# Mutations in a minibinder against a bacterial nucleotidyltransferase family protein

The target was a bacterial protein of the nucleotidyltransferase family, possibly a single domain of it, and the binder was a helical minibinder of 86 residues. All structures and binding outcomes described here were computed rather than measured.

Target sequence: MNIKETKTCEDITDLLHQHLPELQQQHAVAGLALFGSFARGDQRPDSDVDILVEFTKPIGFVAFLRLEQRLEELLGRKVDLVTRKALKPHIGKQILKETRHVRHA

Starting binder sequence: GKILKLFRKMFDEVLKEADKYKDLDEDFKEELRENVKELLEAVEPALKKGGGGSSDKELEEFRKLFKRFKKRFFRKLRMWKEEENQ

Predicted complex (target, then binder):
Amino acid sequence: MNIKETKTCEDITDLLHQHLPELQQQHAVAGLALFGSFARGDQRPDSDVDILVEFTKPIGFVAFLRLEQRLEELLGRKVDLVTRKALKPHIGKQILKETRHVRHA
Amino acid sequence: GKILKLFRKMFDEVLKEADKYKDLDEDFKEELRENVKELLEAVEPALKKGGGGSSDKELEEFRKLFKRFKKRFFRKLRMWKEEENQ
């Protein structure tokens, strides 16, 4: 109940902002943004967090999975991590319009 | 051995599901093959050791990574199916 109370987009982006130095240094993160229900404001208490990530350099698939796992640990809820490269052109337009970026440190 | 059989079963399960969709995008299939290759390379050191406490931890990490890979694969496949049916 307490952990599952509805968090806002700002709650999530603030927490991610606090951890950006670790994510940048240990996971090559250049930037993060929320999309989906959290970005639209229609998230439910059990909604997954949809996160768009950009990297400072190419990373492998295993490193990508480890980052997703780390984000879930930090946020205490399921994360669906997506790269900009994985967005298809027509679907990506919708996602990019709704994104809410995590401010840089 | 037992670890190789488990890994082969996990891999076959994903390939079987992909084979059900003959029209599946070739880029999707190529990405699947590359992701499996990277997972295999990540587990290979533990398979060569054949035992020991640290290799057990590595195998448990691999099991978690493979479970996450499977979850992402089935989600991506489901999204592809919904897009095609639209």

The site on the target included a helical stretch bearing hydrophobic F61, V62, F64 and L65 and polar R66, E68, Q69 and E72. It extended to strand residues D50, V79, D80 and L81, loop residues K78 and K88, and helical I91. The starting binder faced this surface with its second and third helices. Each variant was made from, and compared with, the best design up to that point, termed the parent. Mutations always refer to the binder.

## N35I + R72A

N35I + R72A was expected to weaken the complex greatly, and the starting design remained the parent. Binder N35 had rested against target F61. Binder R72 had lain along target F64 and E68, formed salt bridges with E68 and D80, and hydrogen-bonded to the L81 backbone. Alanine cannot supply those polar interactions, but the variant could not be placed reliably on the target, and neither mutation could be singled out.

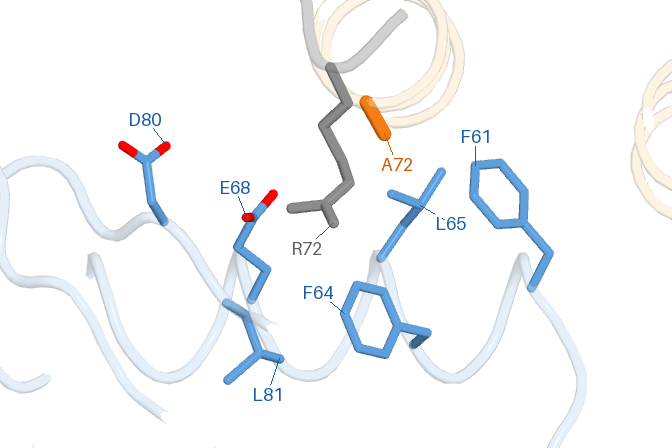
R72A near target F61, F64, E68, D80 and L81, with the old side chain in gray, the new one in orange and target residues in blue. In every panel, a dashed line is a polar contact in that particular model; the text goes by what most predictions agree on, which may be fewer bonds.

## L65F + E83K

With L65F + E83K, predicted binding was sharply diminished, and the variant was discarded. In the parent, binder L65 contacted target L65 and R66, while binder E83 paired with target K88. No dependable binding mode emerged for the variant, so crowding by the ring and repulsion between the lysines remained only possible explanations.

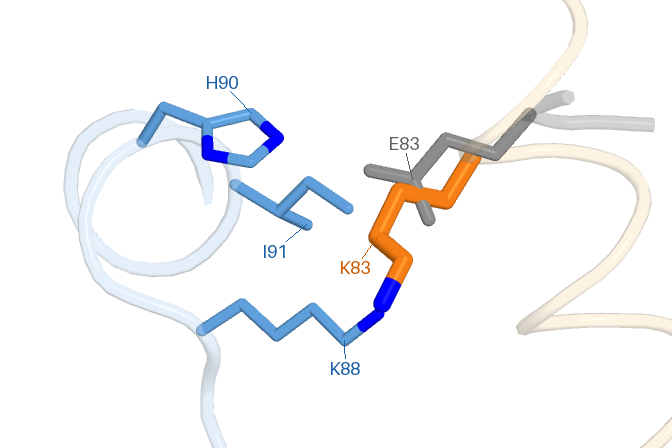
E83K near target K88, H90 and I91, with the variant superimposed on the parent's pose.

## E38D + R72L

E38D + R72L in the binder weakened modelled binding and was not retained. Binder E38 had contacted target F61 and hydrogen-bonded to its backbone, whereas the shorter aspartate only grazed F61 and V62. Binder L72 lay against target F61 and F64 but lacked the arginine's links to E68, D80 and L81. Binder K71 picked up target E68 and the V79 backbone, apparently without making up for the losses.

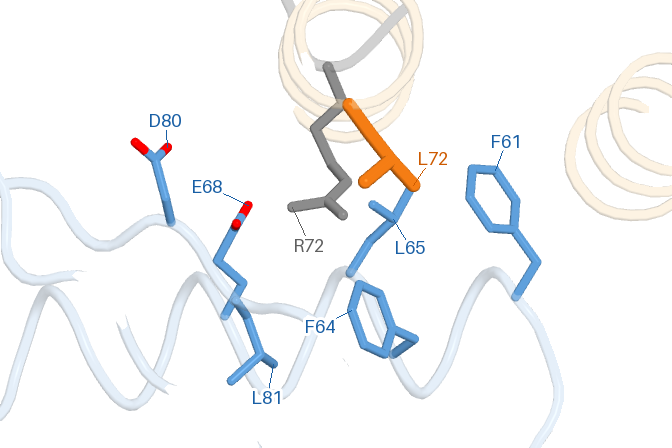
R72L with target F61, F64, E68, D80 and L81.

## A42F + K76R

In silico, A42F + K76R raised affinity for the target, and this variant became the parent. Binder residue 42 met target V62 both before and after, and the larger ring plausibly covered that hydrophobic side chain more fully. Neither lysine nor arginine at binder position 76 made a lasting target contact, although an indirect contribution could not be excluded. Elsewhere, binder D25 gained a salt bridge to target K88, and binder L65 lost contact with target R66.

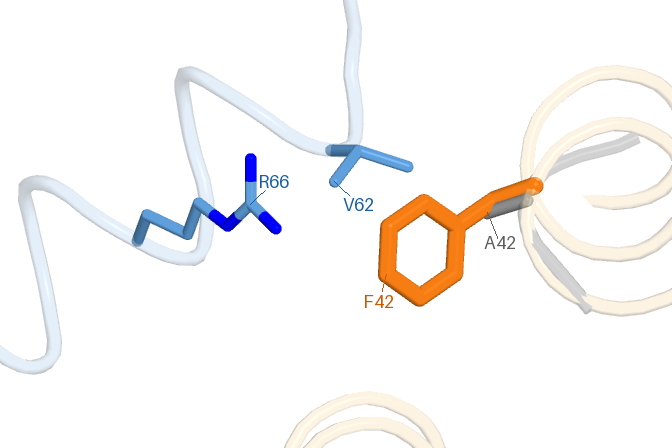
A42F with target V62 and R66.

## N35L + L65M

N35L + L65M was expected to give a much weaker complex and was dropped. The parent set binder N35 against target F61 and binder L65 against target L65, but the variant had no trustworthy docked arrangement. Both replacements were nonpolar, which suggested that hydrophobicity alone was not enough to suit this patch.

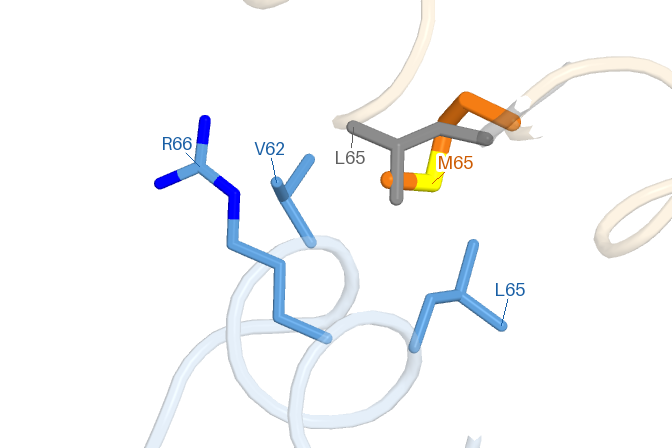
L65M with target V62, L65 and R66.

## L65F + R72K

When L65F + R72K was examined, computed binding was greatly diminished, and the parent was kept. Binder F65 reached target V62 and R66 in addition to L65. Binder K72 bridged target E68 and D80 and kept the L81 backbone bond, but its nonpolar contacts moved from target F64 and E68 to F61 and L65. Binder L39 shifted from target F61 to V62, and binder D25 and E61 lost their salt bridges to target K88 and R66, respectively. The new contacts may therefore have come at the cost of the wider fit.

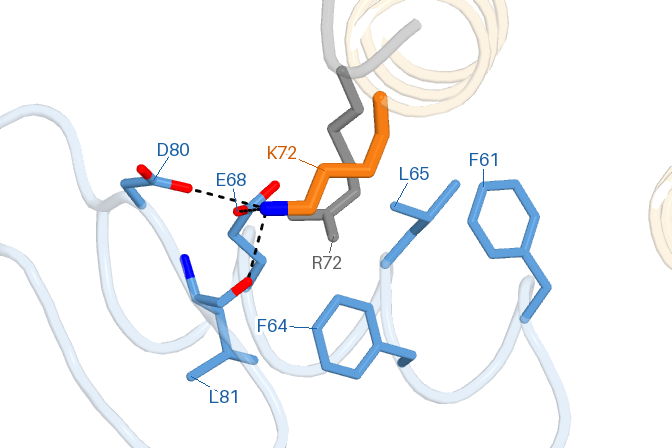
R72K with target F61, F64, L65, E68, D80 and L81.

## E38Q + F42K

E38Q + F42K in the binder weakened predicted binding and was set aside. Binder Q38 preserved the glutamate's interactions with target F61, including the backbone hydrogen bond, and binder K42 still touched target V62. The contacts thus did not explain the result, although a flexible, charged lysine would probably shield a valine less well than an aromatic ring.

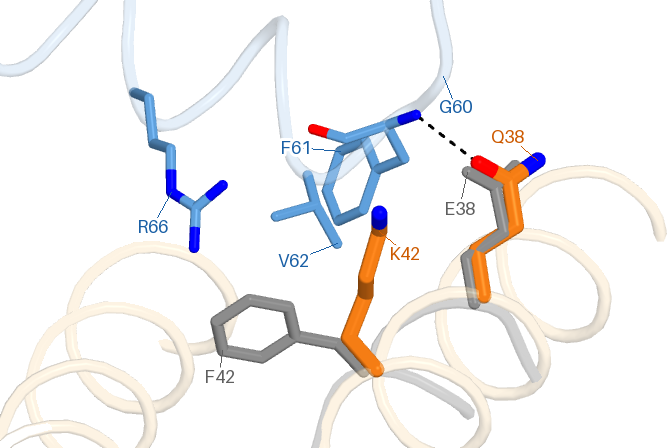
E38Q + F42K with target G60, F61, V62 and R66.

## L39A + E83D

In silico, L39A + E83D lowered affinity substantially, leaving the parent in place. Binder L39 had pressed against target F61, whereas alanine only brushed V62. Binder residue 83 had no persistent target contact in either this parent or the variant. Reduced coverage of target F61 seemed the likelier cause, despite new contacts from binder L65 to target V62 and from binder R72 to target L65.

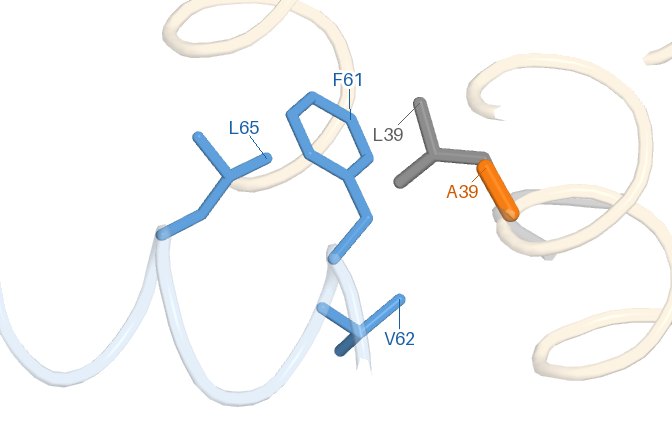
L39A with target F61, V62 and L65.

## R72V + E83L

R72V + E83L was expected to weaken the complex and was not carried forward. Binder V72 touched only target L65, giving up the arginine's interactions with F64, E68 and the L81 backbone. Binder L83 found target I91, binder W80 met target K88, and binder E38 gained a hydrogen bond to the target V62 backbone. These additions apparently did not offset what was lost.

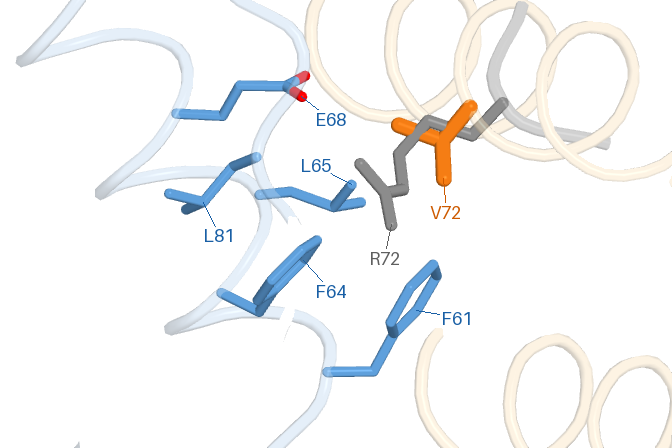
R72V with target F64, L65, E68 and L81.

## L39G + E61A

With L39G + E61A, modelled binding was severely diminished, and the variant was rejected. The mutations removed the leucine that lay against target F61 and the glutamate that paired with target R66. Glycine may also have destabilized the binder's second helix. The variant's position on the target was too uncertain to show which effect mattered.

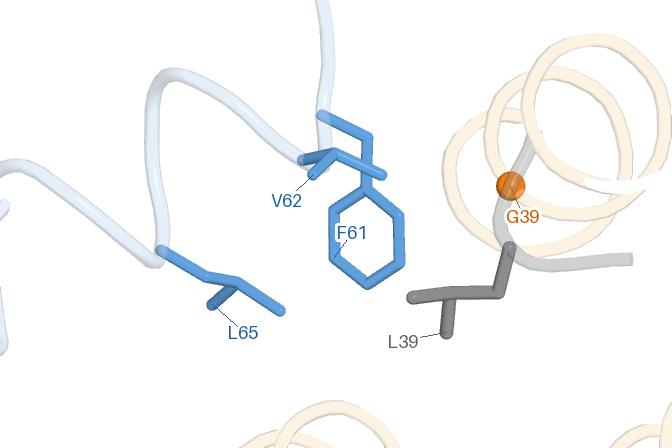
L39G with target F61, V62 and L65.

## N35F + R68E

N35F + R68E in the binder greatly weakened predicted binding, and the parent stood. Binder R68 had stretched across target L65, E68 and Q69, forming salt bridges with E68 and E72. A glutamate would probably be repelled by that acidic pair, while phenylalanine may have been too bulky to replace binder N35 beside target F61. No reliable complex was obtained in which to check either idea.

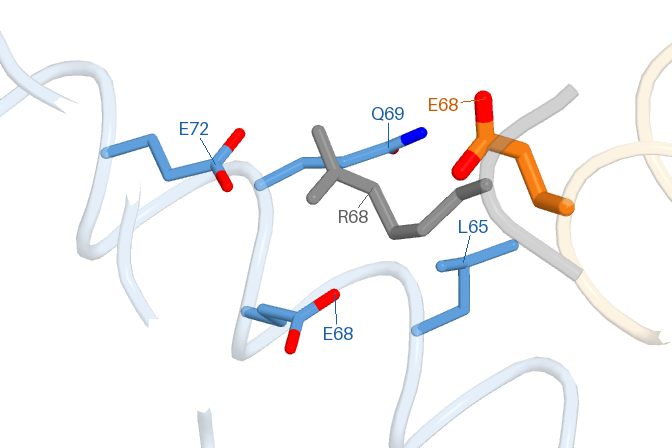
R68E with target L65, E68, Q69 and E72.

## E38A + K71R

In silico, E38A + K71R raised affinity, and the variant, which also carried A42F + K76R, became the parent. Binder K71 had paired only with target E72. Arginine, whose guanidinium group can serve several acceptors at once, bridged target E68 and E72 and hydrogen-bonded to the V79 backbone, although it approached the like-charged K78. Binder R68 also gained a hydrogen bond to target Q69. Binder A38 lost the backbone bond to target F61 and scarcely reached F61 or V62. The broader polar network plausibly outweighed that loss, but the two mutations were not tested separately.

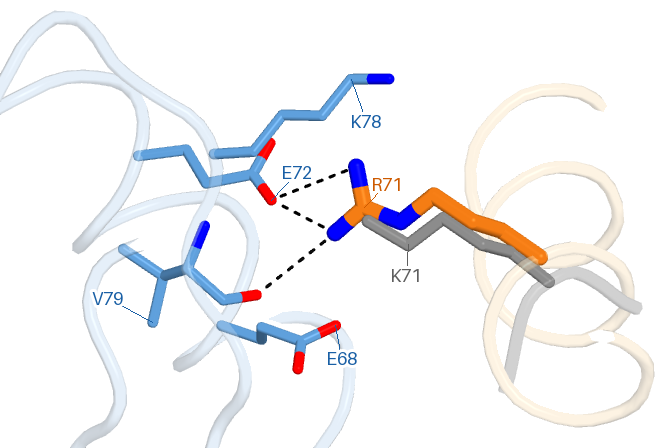
K71R with target E68, E72, K78 and V79.

## K20A + F69L

K20A + F69L was expected to weaken the complex and was not adopted. Binder position 20, in the first helix, made no sustained target contact in either form. Binder L69 still met target F61, though perhaps less fully than the aromatic ring had. The hydrogen bond from binder R68 to target Q69 was lost, as was the salt bridge that binder E83 made with target K88 in this parent.

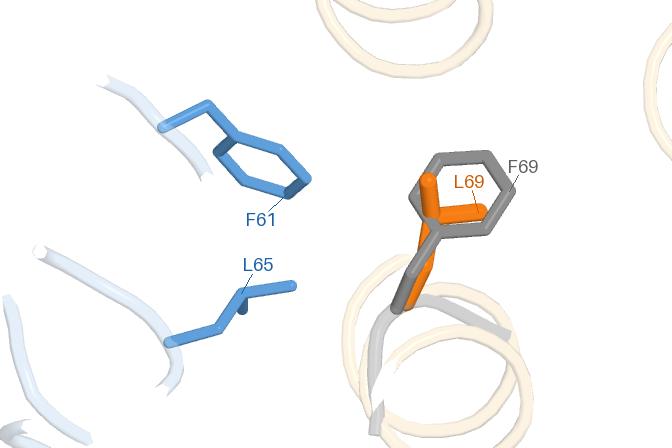
F69L with target F61 and L65.

## S54P + R72H

When S54P + R72H was examined, predicted binding was essentially unaffected, and the parent was retained. Binder position 54 had no stable target contact before or after. Binder H72 gave up the arginine's salt bridges and backbone bond and settled against target F61 and F64. Binder F42 reached target R66 and binder M79 reached target I91, while binder E83 touched target K88 without a salt bridge. Ring packing and these added contacts may have balanced the polar losses.

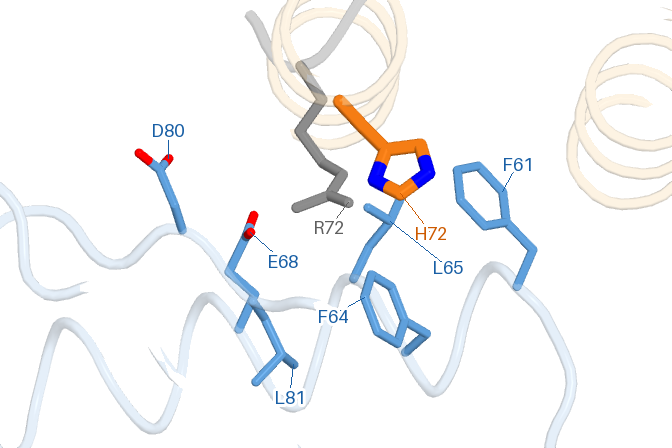
R72H with target F61, F64, E68, D80 and L81.

## R68H + R75K

R68H + R75K in the binder weakened computed binding and was discarded. Binder H68 contacted target E68, Q69 and E72, but a hydrogen bond to E68 replaced the arginine's salt bridges. Binder R75 had bridged target D50 and D80, whereas lysine held only D80. The salt bridge from binder E83 to target K88 also disappeared, so poorer charge pairing was a reasonable explanation.

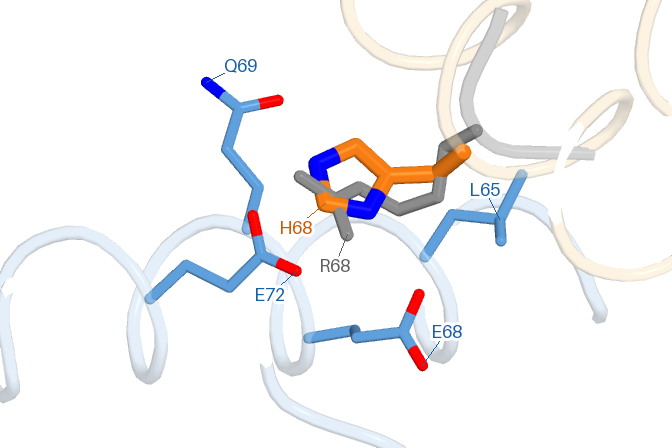
R68H with target L65, E68, Q69 and E72.

## L39K + F42L

In silico, L39K + F42L lowered affinity steeply, and the parent was unchanged. Binder L39 and F42 had covered target F61 and V62, respectively, and the variant yielded no credible bound structure. A charge beside target F61 would be costly to bury, and a smaller side chain over V62 may have added to the penalty.

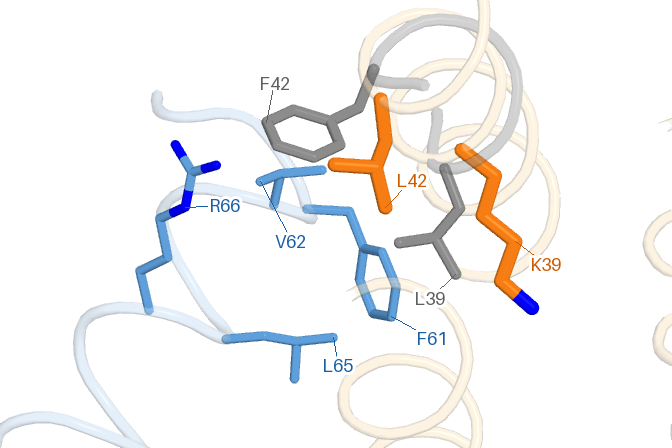
L39K + F42L with target F61, V62, L65 and R66.

## L65Y + R71E

L65Y + R71E was expected to weaken the complex greatly and was not kept. Binder Y65 extended beyond target L65 to V62 and R66, hydrogen-bonding to the latter. Binder E71 paired with target K78 but lost the arginine's links to E68, E72 and V79. Binder R68 and R72 also ceased to pack against target E68, and the hydrogen bond to target Q69 was lost. The reversed charge, the bulkier ring or both probably disturbed the network around the target's glutamates.

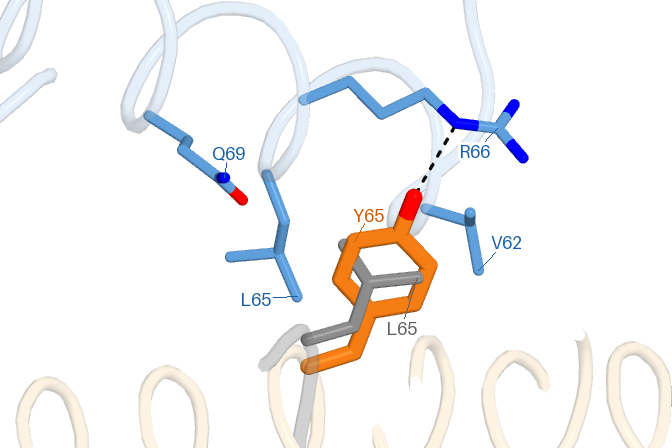
L65Y with target V62, L65, R66 and Q69.

## E38A + A42F + K71R + K76R

The best design overall combined E38A + A42F + K71R + K76R. It was predicted to bind far better than the starting design, and its interface was modelled with confidence.

Final binder sequence: GKILKLFRKMFDEVLKEADKYKDLDEDFKEELRENVKALLEFVEPALKKGGGGSSDKELEEFRKLFKRFKRRFFRRLRMWKEEENQ

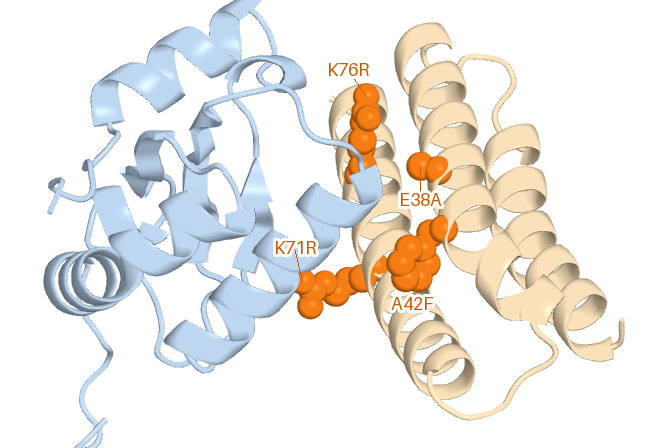
The whole final complex, with the target in pale blue, the binder in pale orange and the side chains of E38A + A42F + K71R + K76R as orange spheres.

## Side-chain preferences at the site

Because mutations came in pairs, preferences at single positions remained inferences. Over the hydrophobic patch, the predictions favored binder N35, L39 and F69 around target F61, an aromatic binder F42 over target V62, and binder L65 against target L65. Every variant with a small or charged residue at binder position 39, a hydrophobic one at 35, or methionine or an aromatic ring at 65 was predicted to bind far more weakly, even where it added contacts.

Across the acidic surface, the predictions favored arginines: binder R68 and R71 for target E68 and E72, binder R72 for target E68 and D80, and binder R75 for target D50 and D80. Binder R71 and R72 also reached the target's strand backbone, while binder E61 and E83 complemented target R66 and K88. There was some latitude, since histidine at binder position 72 was tolerated alongside S54P, and the hydrogen bond from position 38 was dispensable alongside K71R. Overall, the predictions favored closely fitted nonpolar side chains beside a cluster of arginines, and disfavored uncovering target F61, adding bulk at binder position 65, or placing acidic residues opposite target E68 and E72.